Researcher: What is the target, and where does the binder sit?

Modeller: It is a CRP/FNR family transcriptional regulator from Halobacteroidaceae, annotated as an anaerobic regulatory protein. The site runs along a long helix with exposed hydrophobic side chains and extends onto neighbouring helices, strands and loops. Every structure here is a model, and every binding outcome is predicted from those models rather than measured.

Researcher: The target sequence is: MKNLSCMSQLSIFEGLSNKELLMIPSFAQGRLYEKGEILFNEGEEMEAIYLIKSGQVKLSKVFKNGKEITLQLINNDQVLGENALFSDTTHSFTAKVVEDAFICACTKEEFERVITEHPQVGMKIIKTLGQKLSQLTERVNSLTIYDVKGRLVNLLFHLSEEYGIETSQGVKIDLTLTHQDLSEFVGASRVMVTKALNQLTGIVKQDKKFIINEPDSLLSLIS

The starting design, a two-helix minibinder of 63 residues, is: RRARSEAEKLLPKALELLAEVNRQIEKREKNDDDDDDNEIRIAMLQQIASEIRFLIFTLRAFQ

Predicted complex (target, then binder):
């Protein structure tokens, strides 16, 4: 009988039968890490995908002022791997064990094979990836909201110059524009555009068209 | 089958987000602002880009 791989105990495999778990390819063994051990240092070459089975791992970076900043804490059932296929083959941060941990390591190819050879696990994995993508989108949005506002202000100002009609309420952009249309123009999500529009003053929407109360004041919102 | 279909829906969104993150990193690296907060934001965006790349790699395994 083949021994179960270290990866077979991951929560993404919890719905698999014992027979299905034995089909998962075996590779490098899991290892126990003590508090204080370094999993990898910033700048080291990427060699493996790490799967945290128990314990906690801290991701940190040392900045040019010498300060070490904690970027994230990684715990059980989370994957830690920075396999940049085309541009960055080294770790962008240091990973240090902060609670005794059991961690599996495997190559990218071995991980891909596990995923592709077990399609009934695939929907559980996809749900996790969908949730993670949503979380990453929110993190990007919170870090960049004012940049989206700037691009949106620039767009609306230029449209008001090109398609603008003077009204008693301001300059009306004579185009029917949805938030989806705006999102495609500025290269941001529709949710992000809606958020940015709600934070801008002096812009109203009537009859599916935008009216800019004072276009010269709109540009002052760009920092 | 169903996983592949969902991966095909998610992959373009992940690629689009990665492109936006890279654009934001590049923009902030060209800024002459020496603010510590800017360097921290770049590092956070770089970590997010790495997470997106791993997500893209995983999604492509369903292709």
């Amino acid at each position: 009988m083949k021994n179960l791989s270290c990866m077979s105990q991951l929560s993404i495999f919890e719905g698999l039968s014992n027979k299905e778990l034995l089909m998962i390819p075996s590779f490098a063994q899991g290892r126990l890490y003590e508090k204080g051990e370094i999993l990898f240092n910033e700048g080291e070459e990427m060699e493996a995908i790490y799967l945290i089975k128990s314990g906690q791992v801290k991701l940190s970076k040392v900045f040019k002022n010498g300060k070490e900043i904690t970027l994230q804490l990684i715990n059980n059932d989370q994957v830690l791997g920075e396999n940049a296929l085309f541009s960055d083959t080294t770790h962008s941060f240091t990973a240090k064990v902060v609670e005794d941990a059991f961690i599996c390591a495997c190559t990218k190819e071995e991980f891909e094979r596990v995923i592709t050879e077990h399609p009934q696990v695939g929907m559980k994995i996809i749900k996790t990836l969908g949730q993670k993508l949503s979380q990453l989108t929110e993190r990007v949005n919170s870090l960049t909201i004012y940049d989206v506002k700037g691009r949106l202000v620039n767009l609306l100002f230029h449209l008001s110059e090109e398609y603008g009609i003077e009204t008693s309420q301001g300059v009306k952009i004579d185009l029917t524009l949805t938030h989806q249309d705006l999102s495609e123009f500025v290269g941001a999500s529709r949710v992000m555009v809606t958020k940015a529009l709600n934070q801008l003053t002096g812009i109203v929407k009537q009859d599916k068209k935008f009216i800019i109360n004072e276009p010269d004041s709109l540009l002052s919102l760009i920092s | 089958r169903r996983a592949r279909s969902e991966a095909e829906k998610l992959l373009p969104k992940a690629l689009e987000l990665l492109a936006e993150v890279n654009r934001q990193i590049e923009k902030r690296e060209k800024n002459d602002d020496d603010d510590d907060d800017n360097e921290i934001r770049i590092a956070m965006l770089q970590q997010i880009a790495s997470e997106i790349r791993f997500l893209i790699f995983t999604l492509r395994a369903f292709q």

What happens when binder Phe62 goes to Tyr?

Modeller: Predicted binding is improved, and this mutant becomes the parent. Near the end of the binder's second helix, Phe62 lies against target Ile115, Gly122, Ile125 and Ile126. Tyr keeps the ring and adds a hydroxyl, but retains only Gly122 and Ile126, while binder Glu6 loses touch with target Ile126. The contacts don't explain the gain.

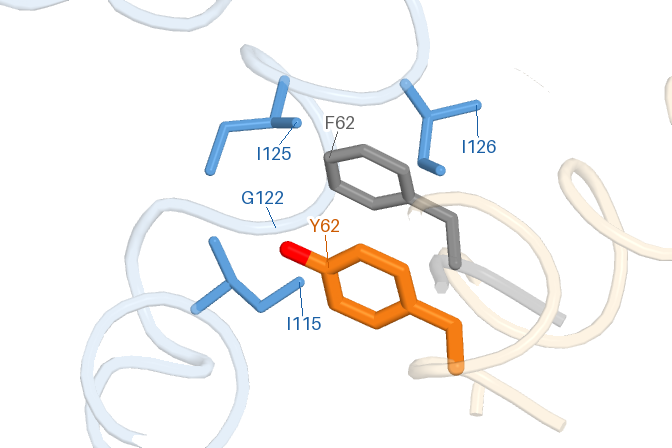
Binder Phe62 to Tyr beside target Ile115, Gly122, Ile125 and Ile126, with the old side chain gray, the new one orange and target residues blue. Here and below, any dashes link polar atoms that lie close in one sampled model; a bond that most other predictions lack is treated as absent in the text.

Researcher: What about binder Leu17 to Ile together with Glu39 to Thr?

Modeller: Predicted binding is unchanged, so neither is kept. Leu17, in the first helix, spans target Leu136, Thr137 and Val140, whereas Ile, branching nearer the backbone, reaches only Thr137. In the second helix, the shorter Thr gives up Glu39's contact with target Phe63. New contacts elsewhere, including a hydrogen bond from binder Ser50 to target Glu82, may offset those losses.

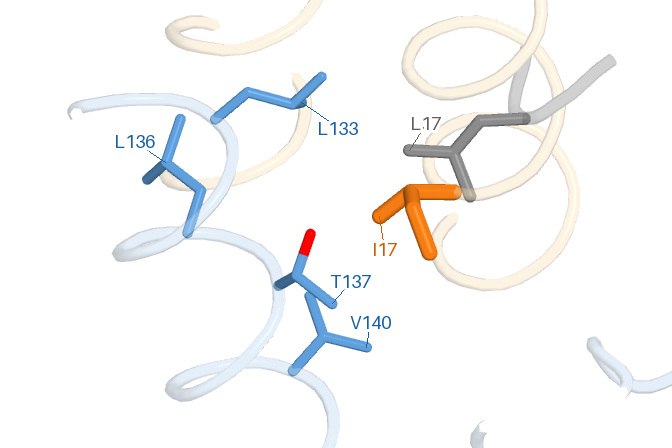
Binder Leu17 to Ile, with target Leu133, Leu136, Thr137 and Val140.

Researcher: And binder Lys27 to Arg?

Modeller: The mutant ranks level with the parent, which stays. Neither side chain at this first-helix position makes lasting contact with the target, so exchanging one positive charge for another probably matters little.

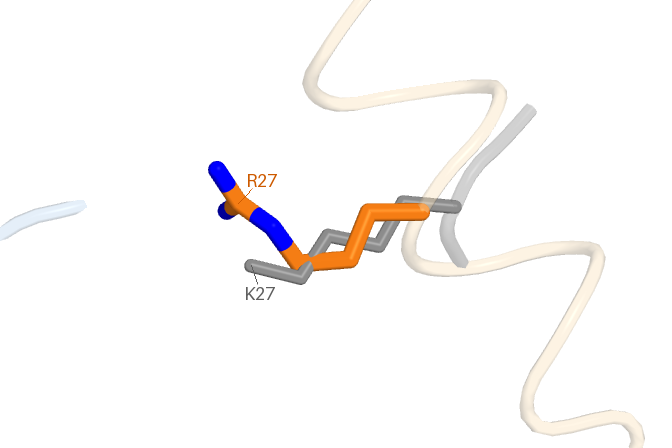
Binder Lys27 to Arg, with no target residue near enough to draw.

Researcher: Suppose binder Gln47 goes to Leu and Ala61 to Leu.

Modeller: That gives a better predicted binder, and both mutations carry forward. In the middle of the second helix, Gln47 only grazes target Gln72 and Asn83, while Leu rests against target Phe93. Near the helix's end, Ala61 touches just target Ile115, and Leu extends to Phe111 and Glu112 as well. Elsewhere, binder Asp37 gains a salt bridge to target Arg151 and binder Tyr62 regains target Ile115, although binder Arg28 loses a hydrogen bond to the backbone of target Leu143. Covering more hydrophobic surface plausibly helps, but neither mutation can be credited alone.

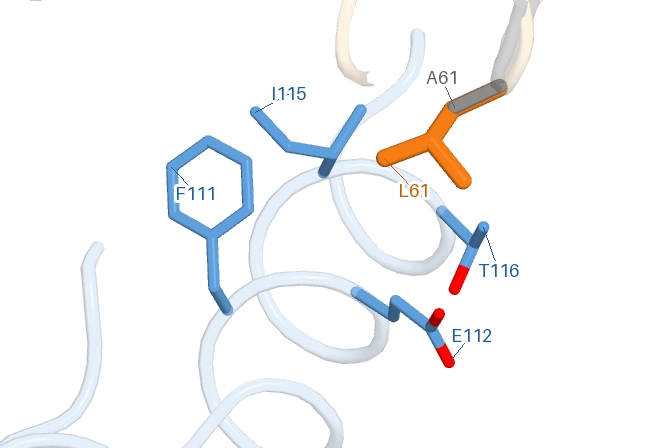
Binder Ala61 to Leu, with target Phe111, Glu112, Ile115 and Thr116.

Researcher: How does binder Glu51 to Gln fare?

Modeller: Predicted binding holds steady, and Glu stays. From the middle of the second helix, it forms a salt bridge with target Arg139 and touches Asn83 and Leu136. Neutral Gln instead hydrogen bonds to target Glu82 and Lys132 and lies against Leu133. One set of polar partners seems to substitute for another.

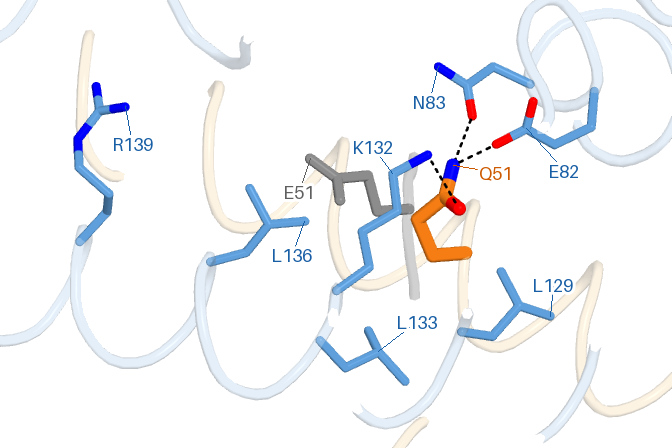
Binder Glu51 to Gln, with target residues including Glu82, Lys132, Leu136 and Arg139.

Researcher: What does binder Gln24 to His do?

Modeller: It ranks neither higher nor lower and isn't adopted. Both side chains reach from the first helix to target Thr144, so the ring finds no new partner. Binder Arg41 and Leu61 lose contact with target Leu143 and Phe111, respectively, at no evident cost.

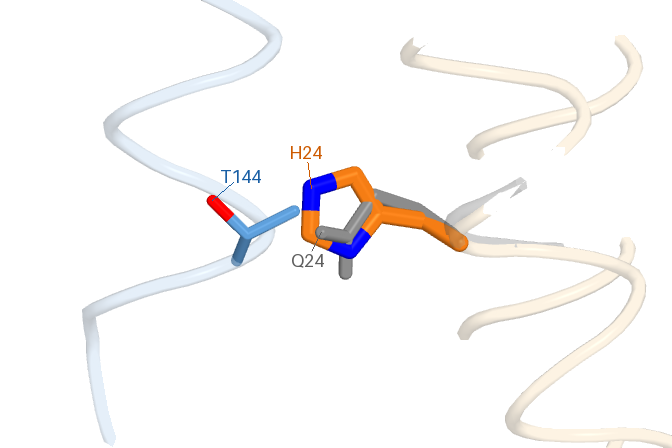
Binder Gln24 to His, with target Thr144.

Researcher: And binder Ala14 to Lys?

Modeller: No change in affinity is expected, so Ala remains. Its methyl group, on the first helix, meets target Leu133. Lys loses that contact, as might be expected of a charged side chain facing a hydrophobic one. Gains elsewhere, such as binder Leu45 against target Val140, may compensate.

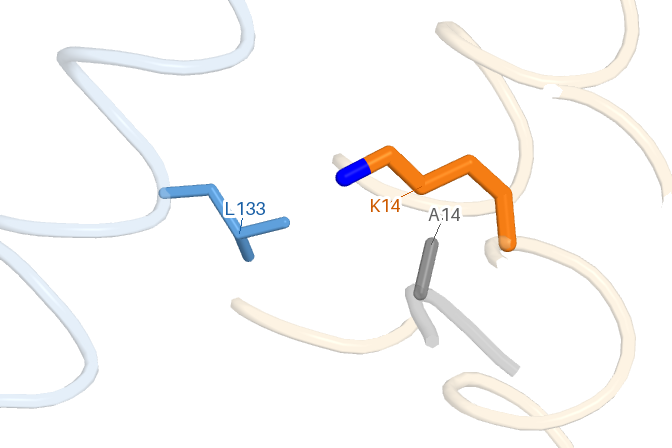
Binder Ala14 to Lys, with target Leu133.

Researcher: What about binder Asp37 to Glu with Phe54 to Tyr?

Modeller: The pair leaves predicted binding unchanged and is set aside. Early in the second helix, Glu trades Asp37's salt bridge with target Arg151 for a hydrogen bond to the backbone of target Val148, still touching Met192. Further along, Phe54 sits among target Glu82, Phe86 and Phe111, and Tyr exchanges Phe86 for Ile12. Both look like trades of comparable contacts, though opposing effects could be hidden.

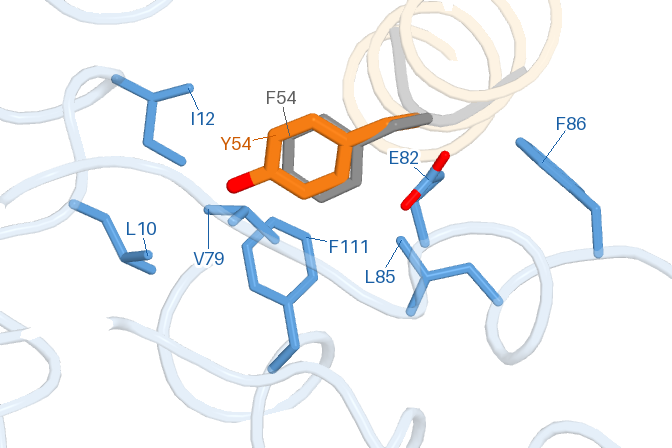
Binder Phe54 to Tyr, with target residues including Ile12, Glu82, Phe86 and Phe111.

Researcher: What if binder Tyr62 goes to Leu?

Modeller: The two rank about equally, and the parent keeps Tyr. Leu holds on to target Ile115 and Ile126 and swaps Gly122 for Ile125. An aliphatic side chain apparently suits this isoleucine-rich patch too, suggesting that neither the ring nor the hydroxyl is essential.

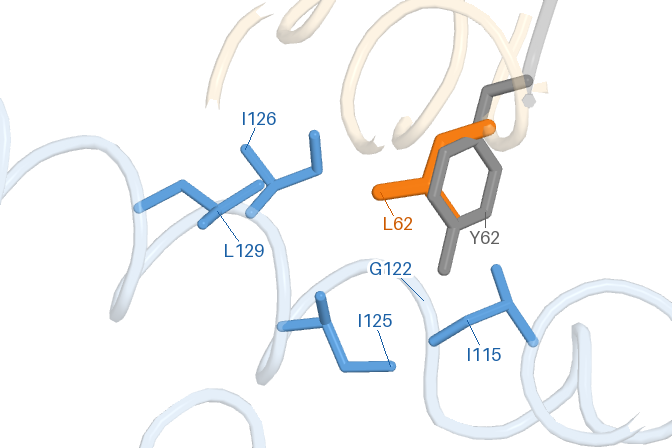
Binder Tyr62 to Leu, with target Ile115, Gly122, Ile125, Ile126 and Leu129.

Researcher: And binder Thr58 to Ile?

Modeller: It is no better or poorer as a predicted binder, so Thr stays. Thr58, late in the second helix, already contacts target Phe111 and Leu129. Ile keeps both and adds target Ile12, while binder Leu61 slips off target Phe111. The surroundings accept a more hydrophobic side chain without rewarding it.

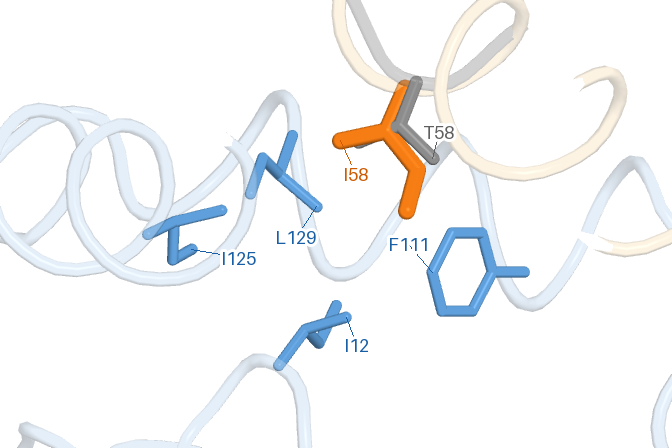
Binder Thr58 to Ile, with target Ile12, Phe111, Ile125 and Leu129.

Researcher: How about binder Ala14 to Phe?

Modeller: Predicted binding stays where it is, and Phe isn't kept. Despite its size, the ring only brushes target Leu133, which Ala contacts directly. Binder Ile48 picks up that leucine, and binder Ser50 hydrogen bonds to target Asn83. With Ala, Lys and Phe ranking alike, this position seems to contribute little.

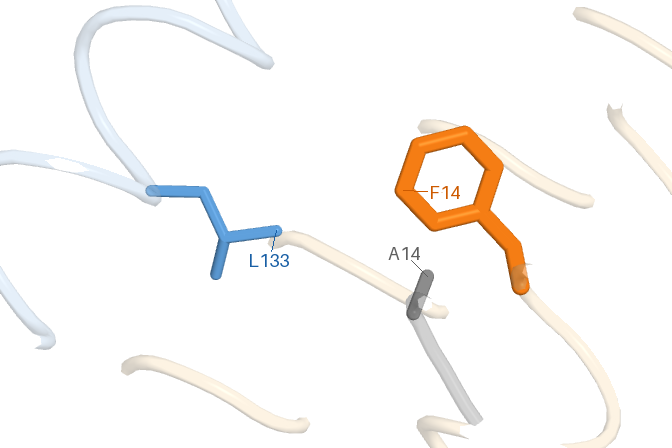
Binder Ala14 to Phe, with target Leu133.

Researcher: What comes of binder Ala3 to Val plus Arg41 to Met?

Modeller: The ranking hardly moves, and the parent stands. At the start of the first helix, Val adds target Met123 to Ala3's contact with Gly122. In the second helix, Met preserves Arg41's contact with target Leu143 and removes a positive charge near target Arg151. Both look chemically helpful, and the contacts leave the lack of gain unexplained.

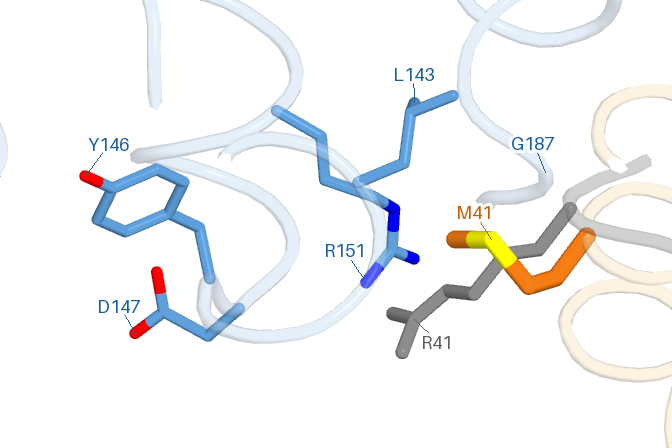
Binder Arg41 to Met, with target Leu143, Tyr146, Asp147, Arg151 and Gly187.

Researcher: And binder Asp37 to Glu by itself?

Modeller: Predicted binding is unchanged, so Asp is retained. The longer acid again leaves target Arg151, hydrogen bonds to the Val148 backbone and stays against Met192. Either arrangement seems to serve, which also suggests that Phe54 to Tyr has little effect in the earlier pair.

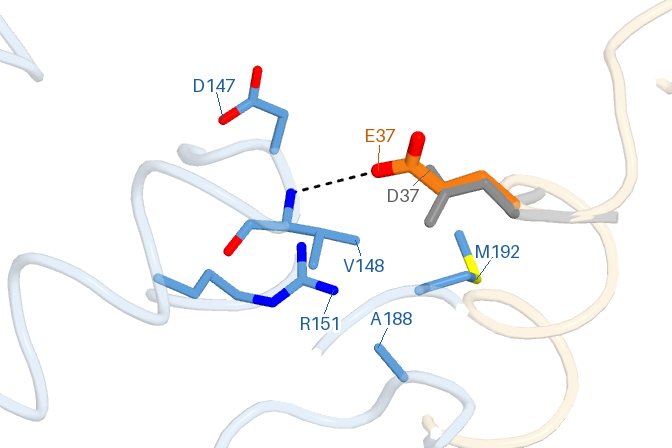
Binder Asp37 to Glu, with target Asp147, Val148, Arg151, Ala188 and Met192.

Researcher: What about binder Leu55 to Met?

Modeller: This mutant ranks alongside the parent and doesn't replace it. Leu55, in the second helix, lies against target Leu129 and Lys132, and flexible Met also reaches Leu133. Binder Leu17 gains target Leu133 too, while binder Leu61 loses target Phe111. The two similarly sized hydrophobic side chains appear to do the same job.

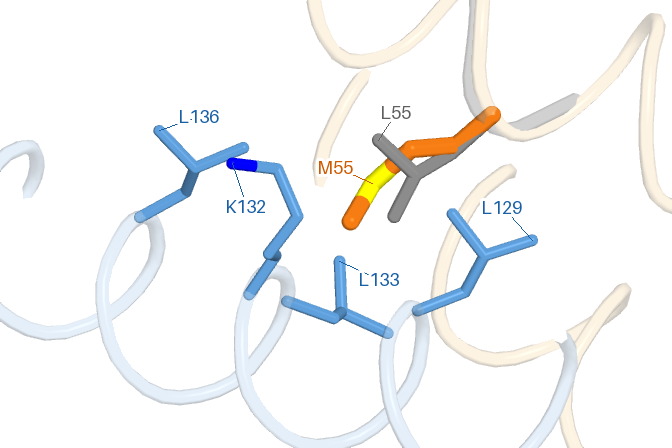
Binder Leu55 to Met, with target Leu129, Lys132, Leu133 and Leu136.

Researcher: And binder Glu6 to Ser with Phe57 to Trp?

Modeller: Together they are expected neither to enhance nor to reduce affinity, and neither carries forward. Ser, early in the first helix, touches target Met123 just as Glu does. Trp, in the second, has the same target partners as Phe: Phe86, Lys108, Phe111 and Glu112. The larger ring fits but reaches nothing new, which may be why it brings no evident benefit.

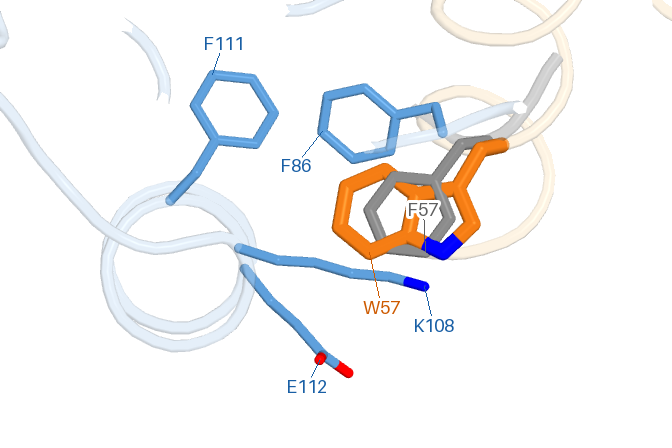
Binder Phe57 to Trp, with target Phe86, Lys108, Phe111 and Glu112.

Researcher: What happens with binder Glu39 to Leu?

Modeller: The mutant ranks higher and becomes the parent. Both side chains lie against target Phe63, and binder Gln46 now also contacts target Lys61. Leu probably suits the aromatic ring better than a charged carboxylate does. Reach may matter too, since the shorter Thr, tested only alongside Leu17 to Ile, loses touch with the ring.

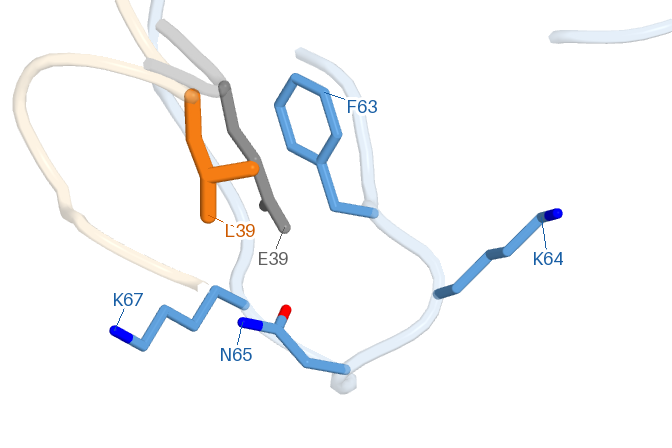
Binder Glu39 to Leu, with target Phe63, Lys64, Asn65 and Lys67.

Researcher: Which design is best overall?

Modeller: The one combining Phe62 to Tyr, Gln47 to Leu, Ala61 to Leu and Glu39 to Leu. It ranks far higher than the start, and its interface is predicted with confidence.

Its sequence is: RRARSEAEKLLPKALELLAEVNRQIEKREKNDDDDDDNLIRIAMLQLIASEIRFLIFTLRLYQ

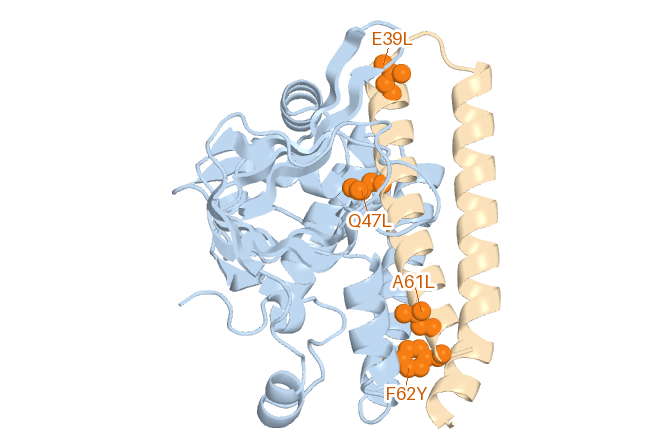
The whole final complex, with the target pale blue, the binder pale orange and side chains that differ from the start as orange spheres.

Researcher: So what does this target want from a binder?

Modeller: The predictions favor a long hydrophobic face, carried mostly by the binder's second helix. At one end, binder Phe54, Phe57, Leu61 and Tyr62 cover the patch around target Phe86, Phe111, Ile115 and Ile126. Aromatics suit 54 and 57, and Tyr or Leu suits 62. Binder Leu17, Val21, Met44, Leu45, Ile48, Leu55 and Leu59 supply nonpolar side chains along the target helix from Leu129 to Leu143, though most are untested.

The predictions also favor Leu at binder 39, against target Phe63, and Leu at 47 and 61 as a pair, against target Phe93 and the Phe111 patch. Polar partners appear more flexible: Asp or Glu serves at binder 37 near target Arg151, and Glu or Gln at binder 51 near target Arg139 and Lys132.

No mutant ranks clearly worse, so the cautions are modest. Avoid leaving a carboxylate against target Phe63, and avoid counting on extra bulk at binder 14, 57 or 58, or on swapping charged residues away from the interface, since none of these changes improves predicted binding.